# Editing a minibinder against a Nocardioides immunity protein

The binder covered a largely helical, acid-rich surface on a contact-dependent growth inhibition system immunity protein from Nocardioides. Structures and outcomes here are a structural model's predictions, plausible but never verified by measurement.

Target sequence: MEAELLRQLMAAYFHEDFQDVYGGVWETIDAFVADDPAESVLLPDEIAAVLAEFPTEEATAGYVISLGCCYQPQPNDGGYRGWLAEIARRVSSAVGGARPV

Starting binder, 84 residues: SALEKLKELAKRGEEVIEKRRKKEGDYAALIAEYKALEEELAREAKENPEEFVKAGREVLENVDLDEMFRARLETQVRIAKRAA

Backbone model:
Amino acid sequence: MEAELLRQLMAAYFHEDFQDVYGGVWETIDAFVADDPAESVLLPDEIAAVLAEFPTEEATAGYVISLGCCYQPQPNDGGYRGWLAEIARRVSSAVGGARPV
Amino acid sequence: SALEKLKELAKRGEEVIEKRRKKEGDYAALIAEYKALEEELAREAKENPEEFVKAGREVLENVDLDEMFRARLETQVRIAKRAA
């Protein structure tokens, strides 16, 4: 399976001006979800598949950069793998309706 | 036409992106213009999703786009496709 939603997130949102356009990393995630809440529910599953297919930080970083990501997560913040996991967690929370299932 | 509108938006997008990279002009105005372009694309996609998808695919296949604008257009086409 292709990670098309992750590609859209990285290429169309985490572009070279994302900080000034959206305000920051997590504001960028909020914009992505707000633009298409219905499809955003699938993003955590795509992330899980990517983390399984690329089991090292280096492989994950290479893949995410190849998708067009201009943001560089810092190792102290968990790197690319930690960042992806946090995206999945936040998106699951947000599309779960702040978890009022 | 939807196609001619998208070609105009693509040209404006490329110009804004180029100026941003070269640091030409008023930075805040360029960011605002890019946000306005994103909003206009989203509006076109919602108003006539089927025409937007057709025109968007034509531009993506036939116009040489900066990757930043290309990615945004691809996103809007995907959203419009589900609305069609």
């Amino acid at each position: 399976m292709e990670a098309e939603l992750l590609r859209q997130l990285m290429a169309a949102y985490f572009h070279e001006d994302f900080q000034d356009v959206y305000g920051g990393v997590w504001e960028t995630i909020d914009a992505f979800v707000a633009d298409d809440p219905a499809e955003s529910v699938l993003l955590p599953d795509e992330i899980a598949a990517v983390l399984a297919e690329f089991p090292t930080e280096e492989a994950t970083a290479g893949y995410v950069i190849s998708l067009g990501c201009c943001y560089q997560p810092q190792p102290n913040d968990g790197g690319y793998r930690g960042w992806l996991a946090e995206i999945a967690r936040r998106v699951s929370s947000a599309v779960g309706g702040a978890r009022p299932v | 036409s939807a196609l001619e509108k998208l070609k105009e938006l693509a040209k404006r997008g490329e110009e804004v992106i180029e100026k941003r990279r070269k640091k030409e002009g008023d930075y805040a105005a360029l960011i605002a213009e890019y946000k306005a372009l994103e909003e206009e694309l989203a509006r076109e996609a919602k108003e006539n999703p089927e025409e937007f998808v057709k025109a968007g695919r034509e531009v993506l296949e036939n116009v040489d786009l900066d990757e930043m604008f290309r990615a945004r257009l691809e996103t809007q086409v995907r959203i419009a496709k589900r609305a069609a």

Binder helices 1 and 2 faced the target stretch from E16 to Y22. Helix 4 ran along target residues E4 to H15 and reached the acidic cluster of D35, D36 and E39. The starting binder served as the current lead until a design displaced it.

## Design 1: R21Q+E38I

Binder R21, in helix 1, formed a salt bridge with target E16, and binder E38, in helix 2, hydrogen-bonded to target Y22. The pair scored above the start and became the current lead. Binder Q21 made no lasting contact and I38 only grazed target V21 and Y22, while binder K23 took over the E16 bridge. Removing an acid near an acidic surface may have helped, but neither edit was tested alone.

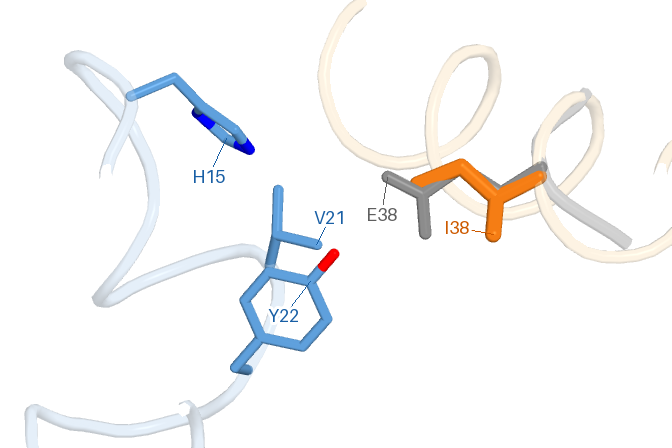
E38I beside target H15, V21 and Y22, with the old side chain gray, the new one orange and target residues blue. In every panel, a dashed line is a polar contact in that particular model; a bond that most other predictions lack is treated as absent in the text.

## Design 2: R20D+R72K

Binder R20 paired with target D17. In helix 4, binder R72 touched target A12, hydrogen-bonded to Y22 and bridged to D35. This design scored far below the current lead, and no reliable pose emerged. An aspartate facing target D17 could be repulsive, though the two effects were not separable.

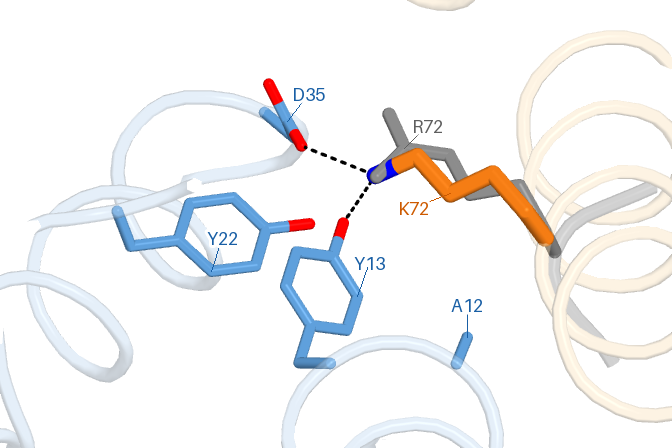
R72K with target A12, Y13, Y22 and D35.

## Design 3: I79V

Binder I79, late in helix 4, rested against target D35 and D36. Valine scored about level with the current lead and was not kept. It retained only the D36 contact, so the extra methyl group seemed dispensable.

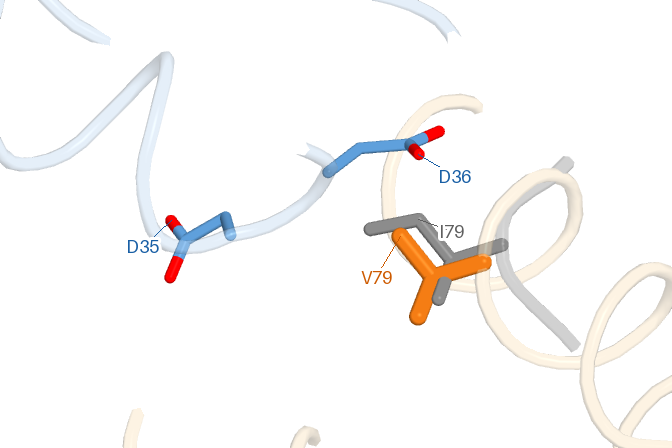
I79V near target D35 and D36.

## Design 4: M68R

Binder M68, in helix 4, lay against target H15. Arginine was computed to be strongly favorable, and this design became the current lead. It kept that packing, added a hydrogen bond to H15 and reached target D17 for a salt bridge. A long, positive side chain probably suited this polar loop better than methionine.

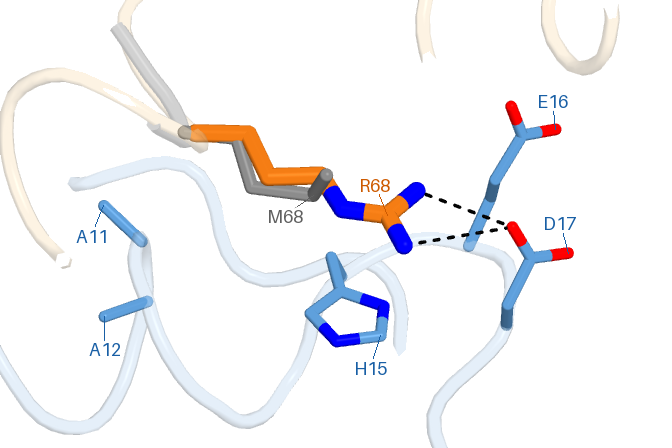
M68R among target A11, A12, H15, E16 and D17.

## Design 5: R20V

Binder R20 packed against target D17 and paired with its charge. The design scored below the current lead. Valine scarcely reached D17, and although binder Y27 gained a hydrogen bond there, it apparently could not replace the salt bridge.

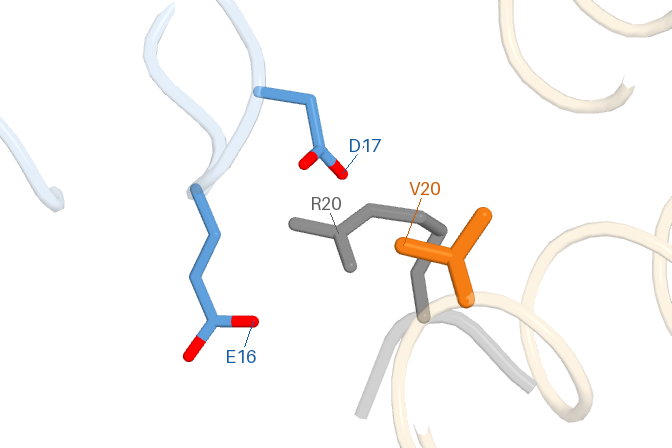
R20V beside target E16 and D17.

## Design 6: Y27N+I31V

In helix 2, binder Y27 packed against and hydrogen-bonded to target D20, while binder I31 covered target D17, D20 and V21. Together the edits were computed to be strongly unfavorable. The asparagine hardly met D20, and the valine lost D17. Shortening both side chains probably left this patch poorly covered.

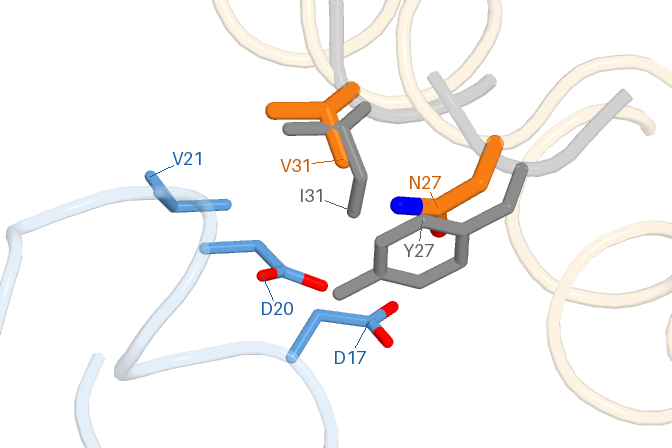
Y27N+I31V facing target D17, D20 and V21.

## Design 7: I79Q

Binder I79 sat against target D35 and D36. With glutamine, the design scored below the current lead. Both contacts survived and a hydrogen bond to the D35 backbone appeared, so the contacts did not explain the drop.

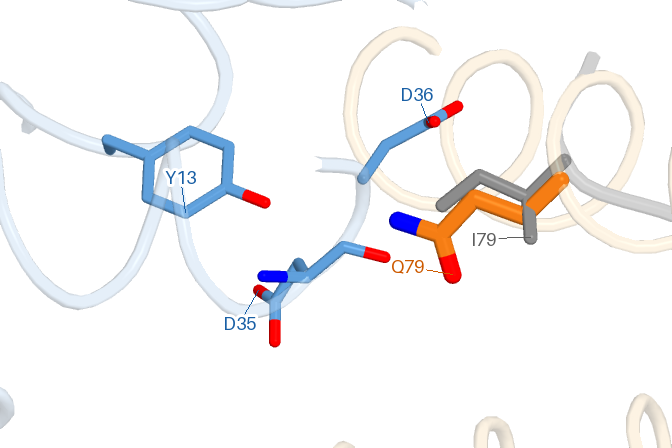
I79Q with target Y13, D35 and D36.

## Design 8: R78F

Binder R78, in helix 4, formed a salt bridge with target E39. The edit was computed to be unfavorable. Phenylalanine leaned on target E4 instead, probably a poor exchange for a charge pair on so acidic a surface.

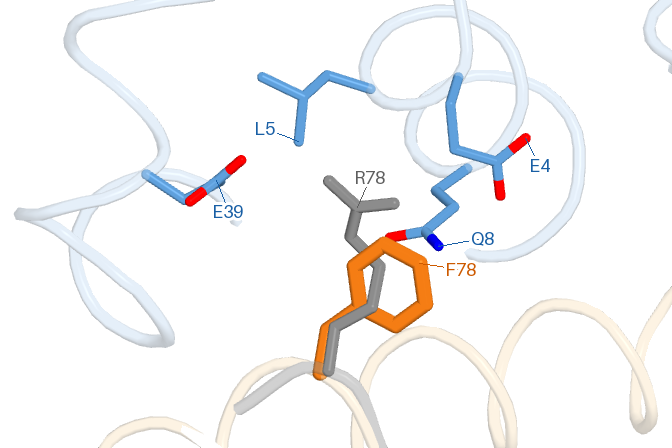
R78F among target E4, L5, Q8 and E39.

## Design 9: K35S+E74L

Binder K35, in helix 2, touched target V21. Binder E74, in helix 4, paired with target R7 but also lay near the like-charged E4. The combination scored far below the current lead. Serine held no contact, and leucine only brushed target E4 and Q8. Either the lost packing or the lost bridge could have been responsible.

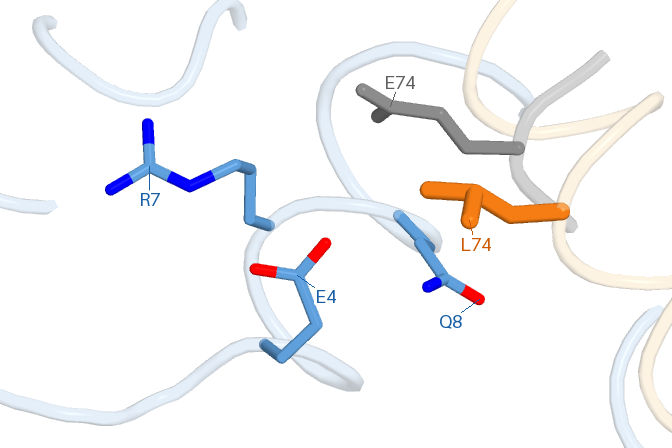
E74L near target E4, R7 and Q8.

## Design 10: E67Y+R72W

Binder E67, in helix 4, bridged to target R7. Binder R72 hydrogen-bonded to target Y13 and Y22 and paired with D35. The two aromatics were computed to be strongly unfavorable, leaving the binding pose uncertain. Losing two charge pairs while adding bulk was a plausible cause.

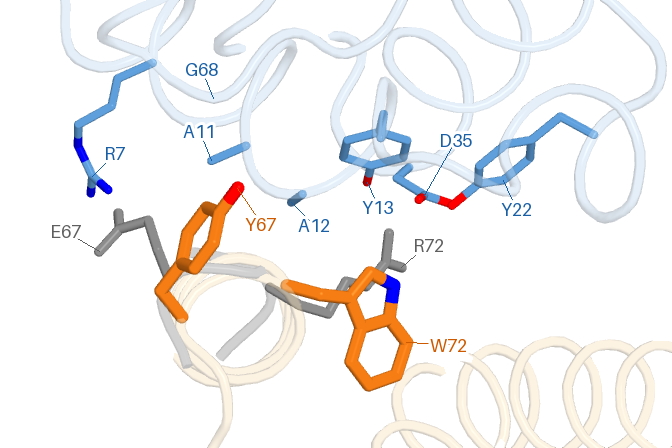
E67Y+R72W with target R7, A11, A12, Y13, Y22 and D35.

## Design 11: K35F+E74P

Binder K35 lay on target V21, and binder E74 bridged to target R7. This design fell far below the current lead and had no dependable pose. Proline cannot pair with arginine and tends to disrupt helices, making it a suspect, though it was not tested alone.

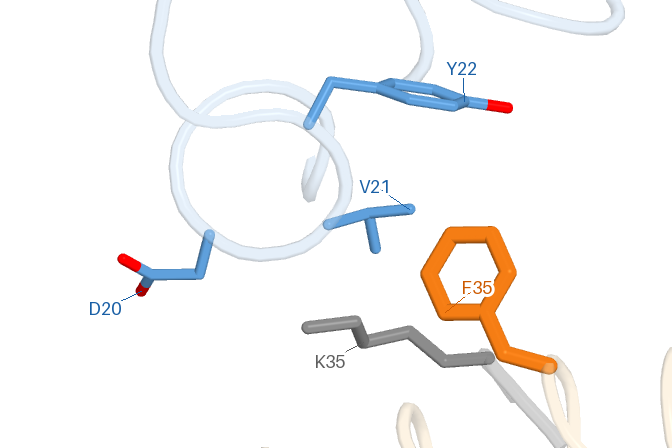
K35F, overlaid on the earlier design's pose, with target D20, V21 and Y22.

## Design 12: K35F+R78Y

Binder K35 contacted target V21, while binder R78 paired with target E39. The result scored far below the current lead, and the binder could not be placed with confidence. An aromatic at binder position 78 had already been unfavorable, but K35F may also have contributed.

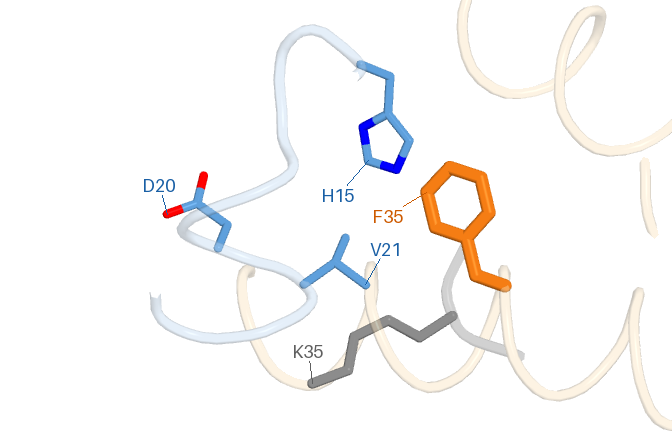
K35F beside target H15, D20 and V21.

## Design 13: T75I

Binder T75, in helix 4, hydrogen-bonded to target Q8. Isoleucine scored above the current lead and was carried forward. It packed against target Q8 and Y13, while binder E74 picked up a hydrogen bond to Q8 and binder R78 switched its bridge from target E39 to D36. The likely benefit was nonpolar contact with the tyrosine while Q8 kept a polar partner.

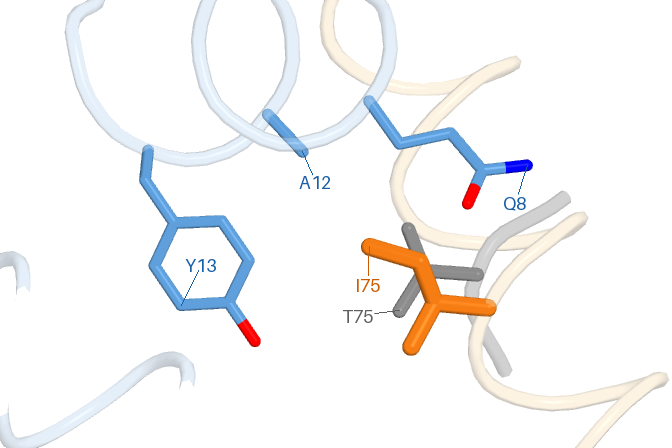
T75I against target Q8, A12 and Y13.

## Design 14: K35I

Binder K35 now hydrogen-bonded to the backbone of target D20 as well as touching V21. The edit was computed to be roughly neutral and was set aside. Isoleucine kept only the V21 contact, suggesting that the hydrogen bond mattered little.

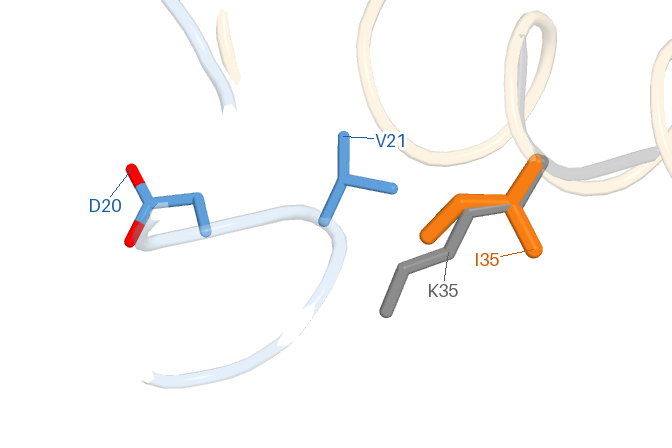
K35I near target D20 and V21.

## Design 15: Y27R

Binder Y27 lay against target D20 and hydrogen-bonded to it. Arginine scored on a par with the current lead, which stayed. It formed a salt bridge with D20, but binder R68 lost its bridge to target D17, perhaps cancelling any gain.

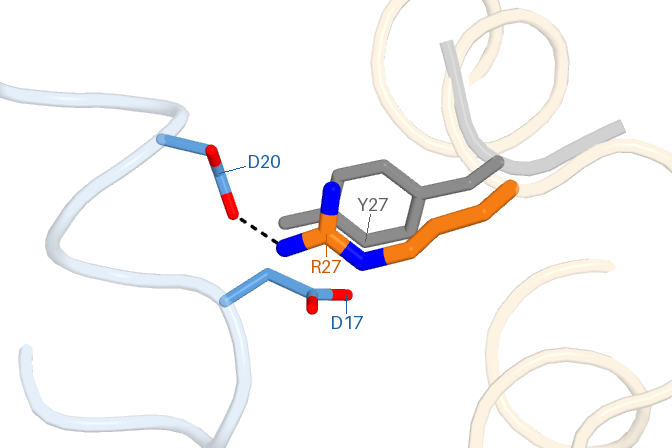
Y27R facing target D17 and D20.

## Design 16: R72K

Binder R72 engaged target Y13, Y22 and D35. Lysine alone was computed to make little difference and was not adopted. It lost the Y22 hydrogen bond but kept the one to Y13 and the D35 bridge. This pointed to R20D as the main problem in design 2, although the background had since changed.

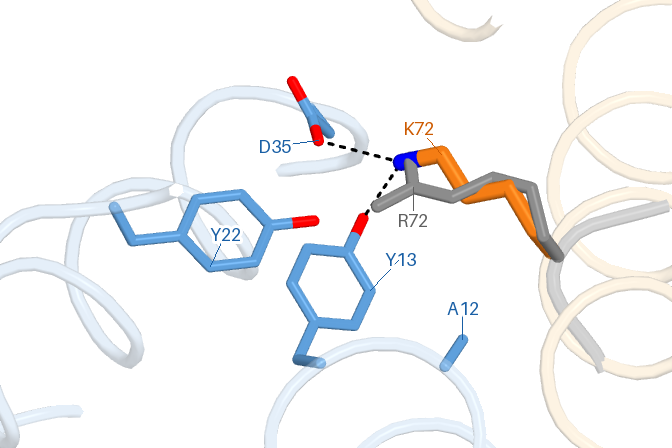
R72K among target A12, Y13, Y22 and D35.

## Design 17: I31F

Binder I31 nestled against target D17, D20 and V21. Phenylalanine was computed to be strongly unfavorable. It lost D17, and neighboring binder residues also shed contacts. Since the valine in design 6 had missed D17 too, isoleucine's shape seemed to matter more than sheer bulk.

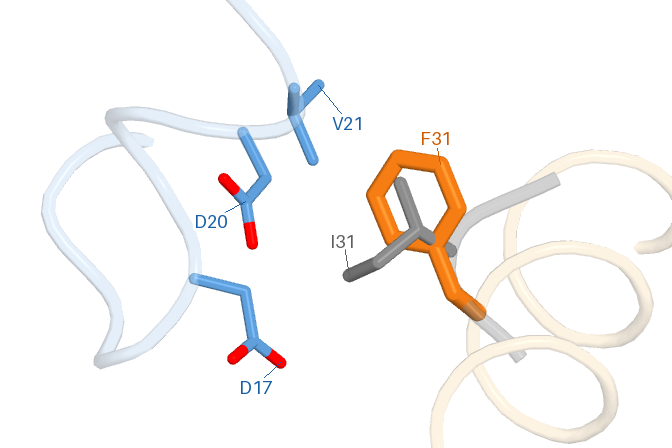
I31F against target D17, D20 and V21.

## Design 18: R72I

Binder R72 bridged to target D35 and hydrogen-bonded to Y13 and Y22. This design scored below the current lead. Isoleucine touched only target A12. Given that lysine had been tolerated, the site probably needed a long, positive side chain.

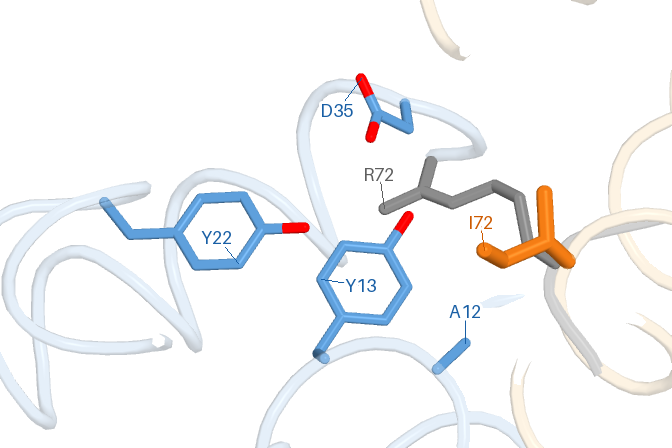
R72I with target A12, Y13, Y22 and D35.

## Design 19: K35Y

Binder K35 met target V21 and the backbone of D20. Tyrosine scored about even with the current lead and did not replace it. It hydrogen-bonded to target H15 and Y22 and packed against V21 and Y22, but binder residues 20, 21 and 31 each lost a contact, possibly offsetting the gains.

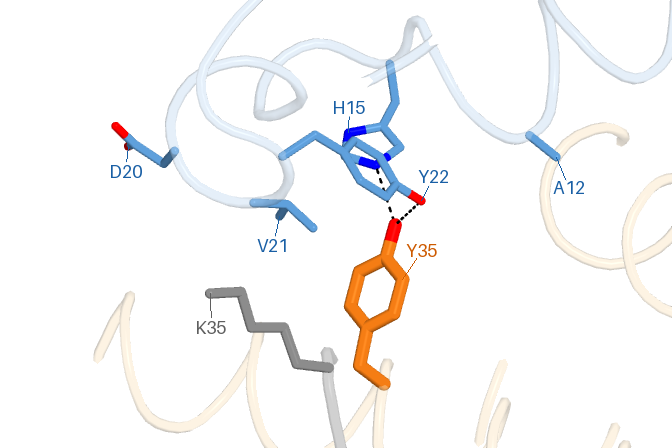
K35Y among target A12, H15, D20, V21 and Y22.

## The final binder

Design 13 was the best overall, carrying R21Q+E38I+M68R+T75I. It scored far above the start, and its interface was predicted with confidence.

Final sequence: SALEKLKELAKRGEEVIEKRQKKEGDYAALIAEYKALIEELAREAKENPEEFVKAGREVLENVDLDERFRARLEIQVRIAKRAA

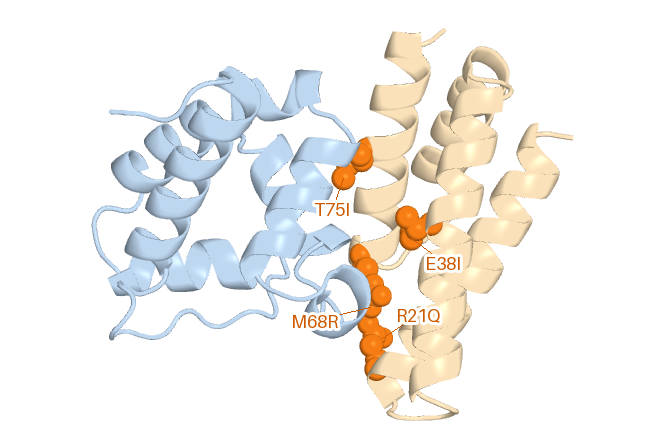
The whole final complex, with the target pale blue, the binder pale orange and side chains that differ from the start as orange spheres.

## What this target wants

The predictions favored long, positive side chains facing the target's acids: binder R20 at target D17, R68 at H15 and D17, arginine or lysine at binder position 72 for target D35, and binder R78 near target D36 and E39. They also favored well-fitted nonpolar residues, with binder I31 over target D17, D20 and V21 and binder I75 against target Q8 and Y13. Binder position 79 accepted isoleucine or valine, position 27 tyrosine or arginine, and position 35 lysine, isoleucine or tyrosine.

The predictions disfavored uncharged replacements at binder positions 20, 72 and 78, phenylalanine at 31 and glutamine at 79. Evidence from paired edits only also argued against an acid at binder position 20, shortening 27 and 31 together, and removing the glutamates at 67 or 74 that faced target R7.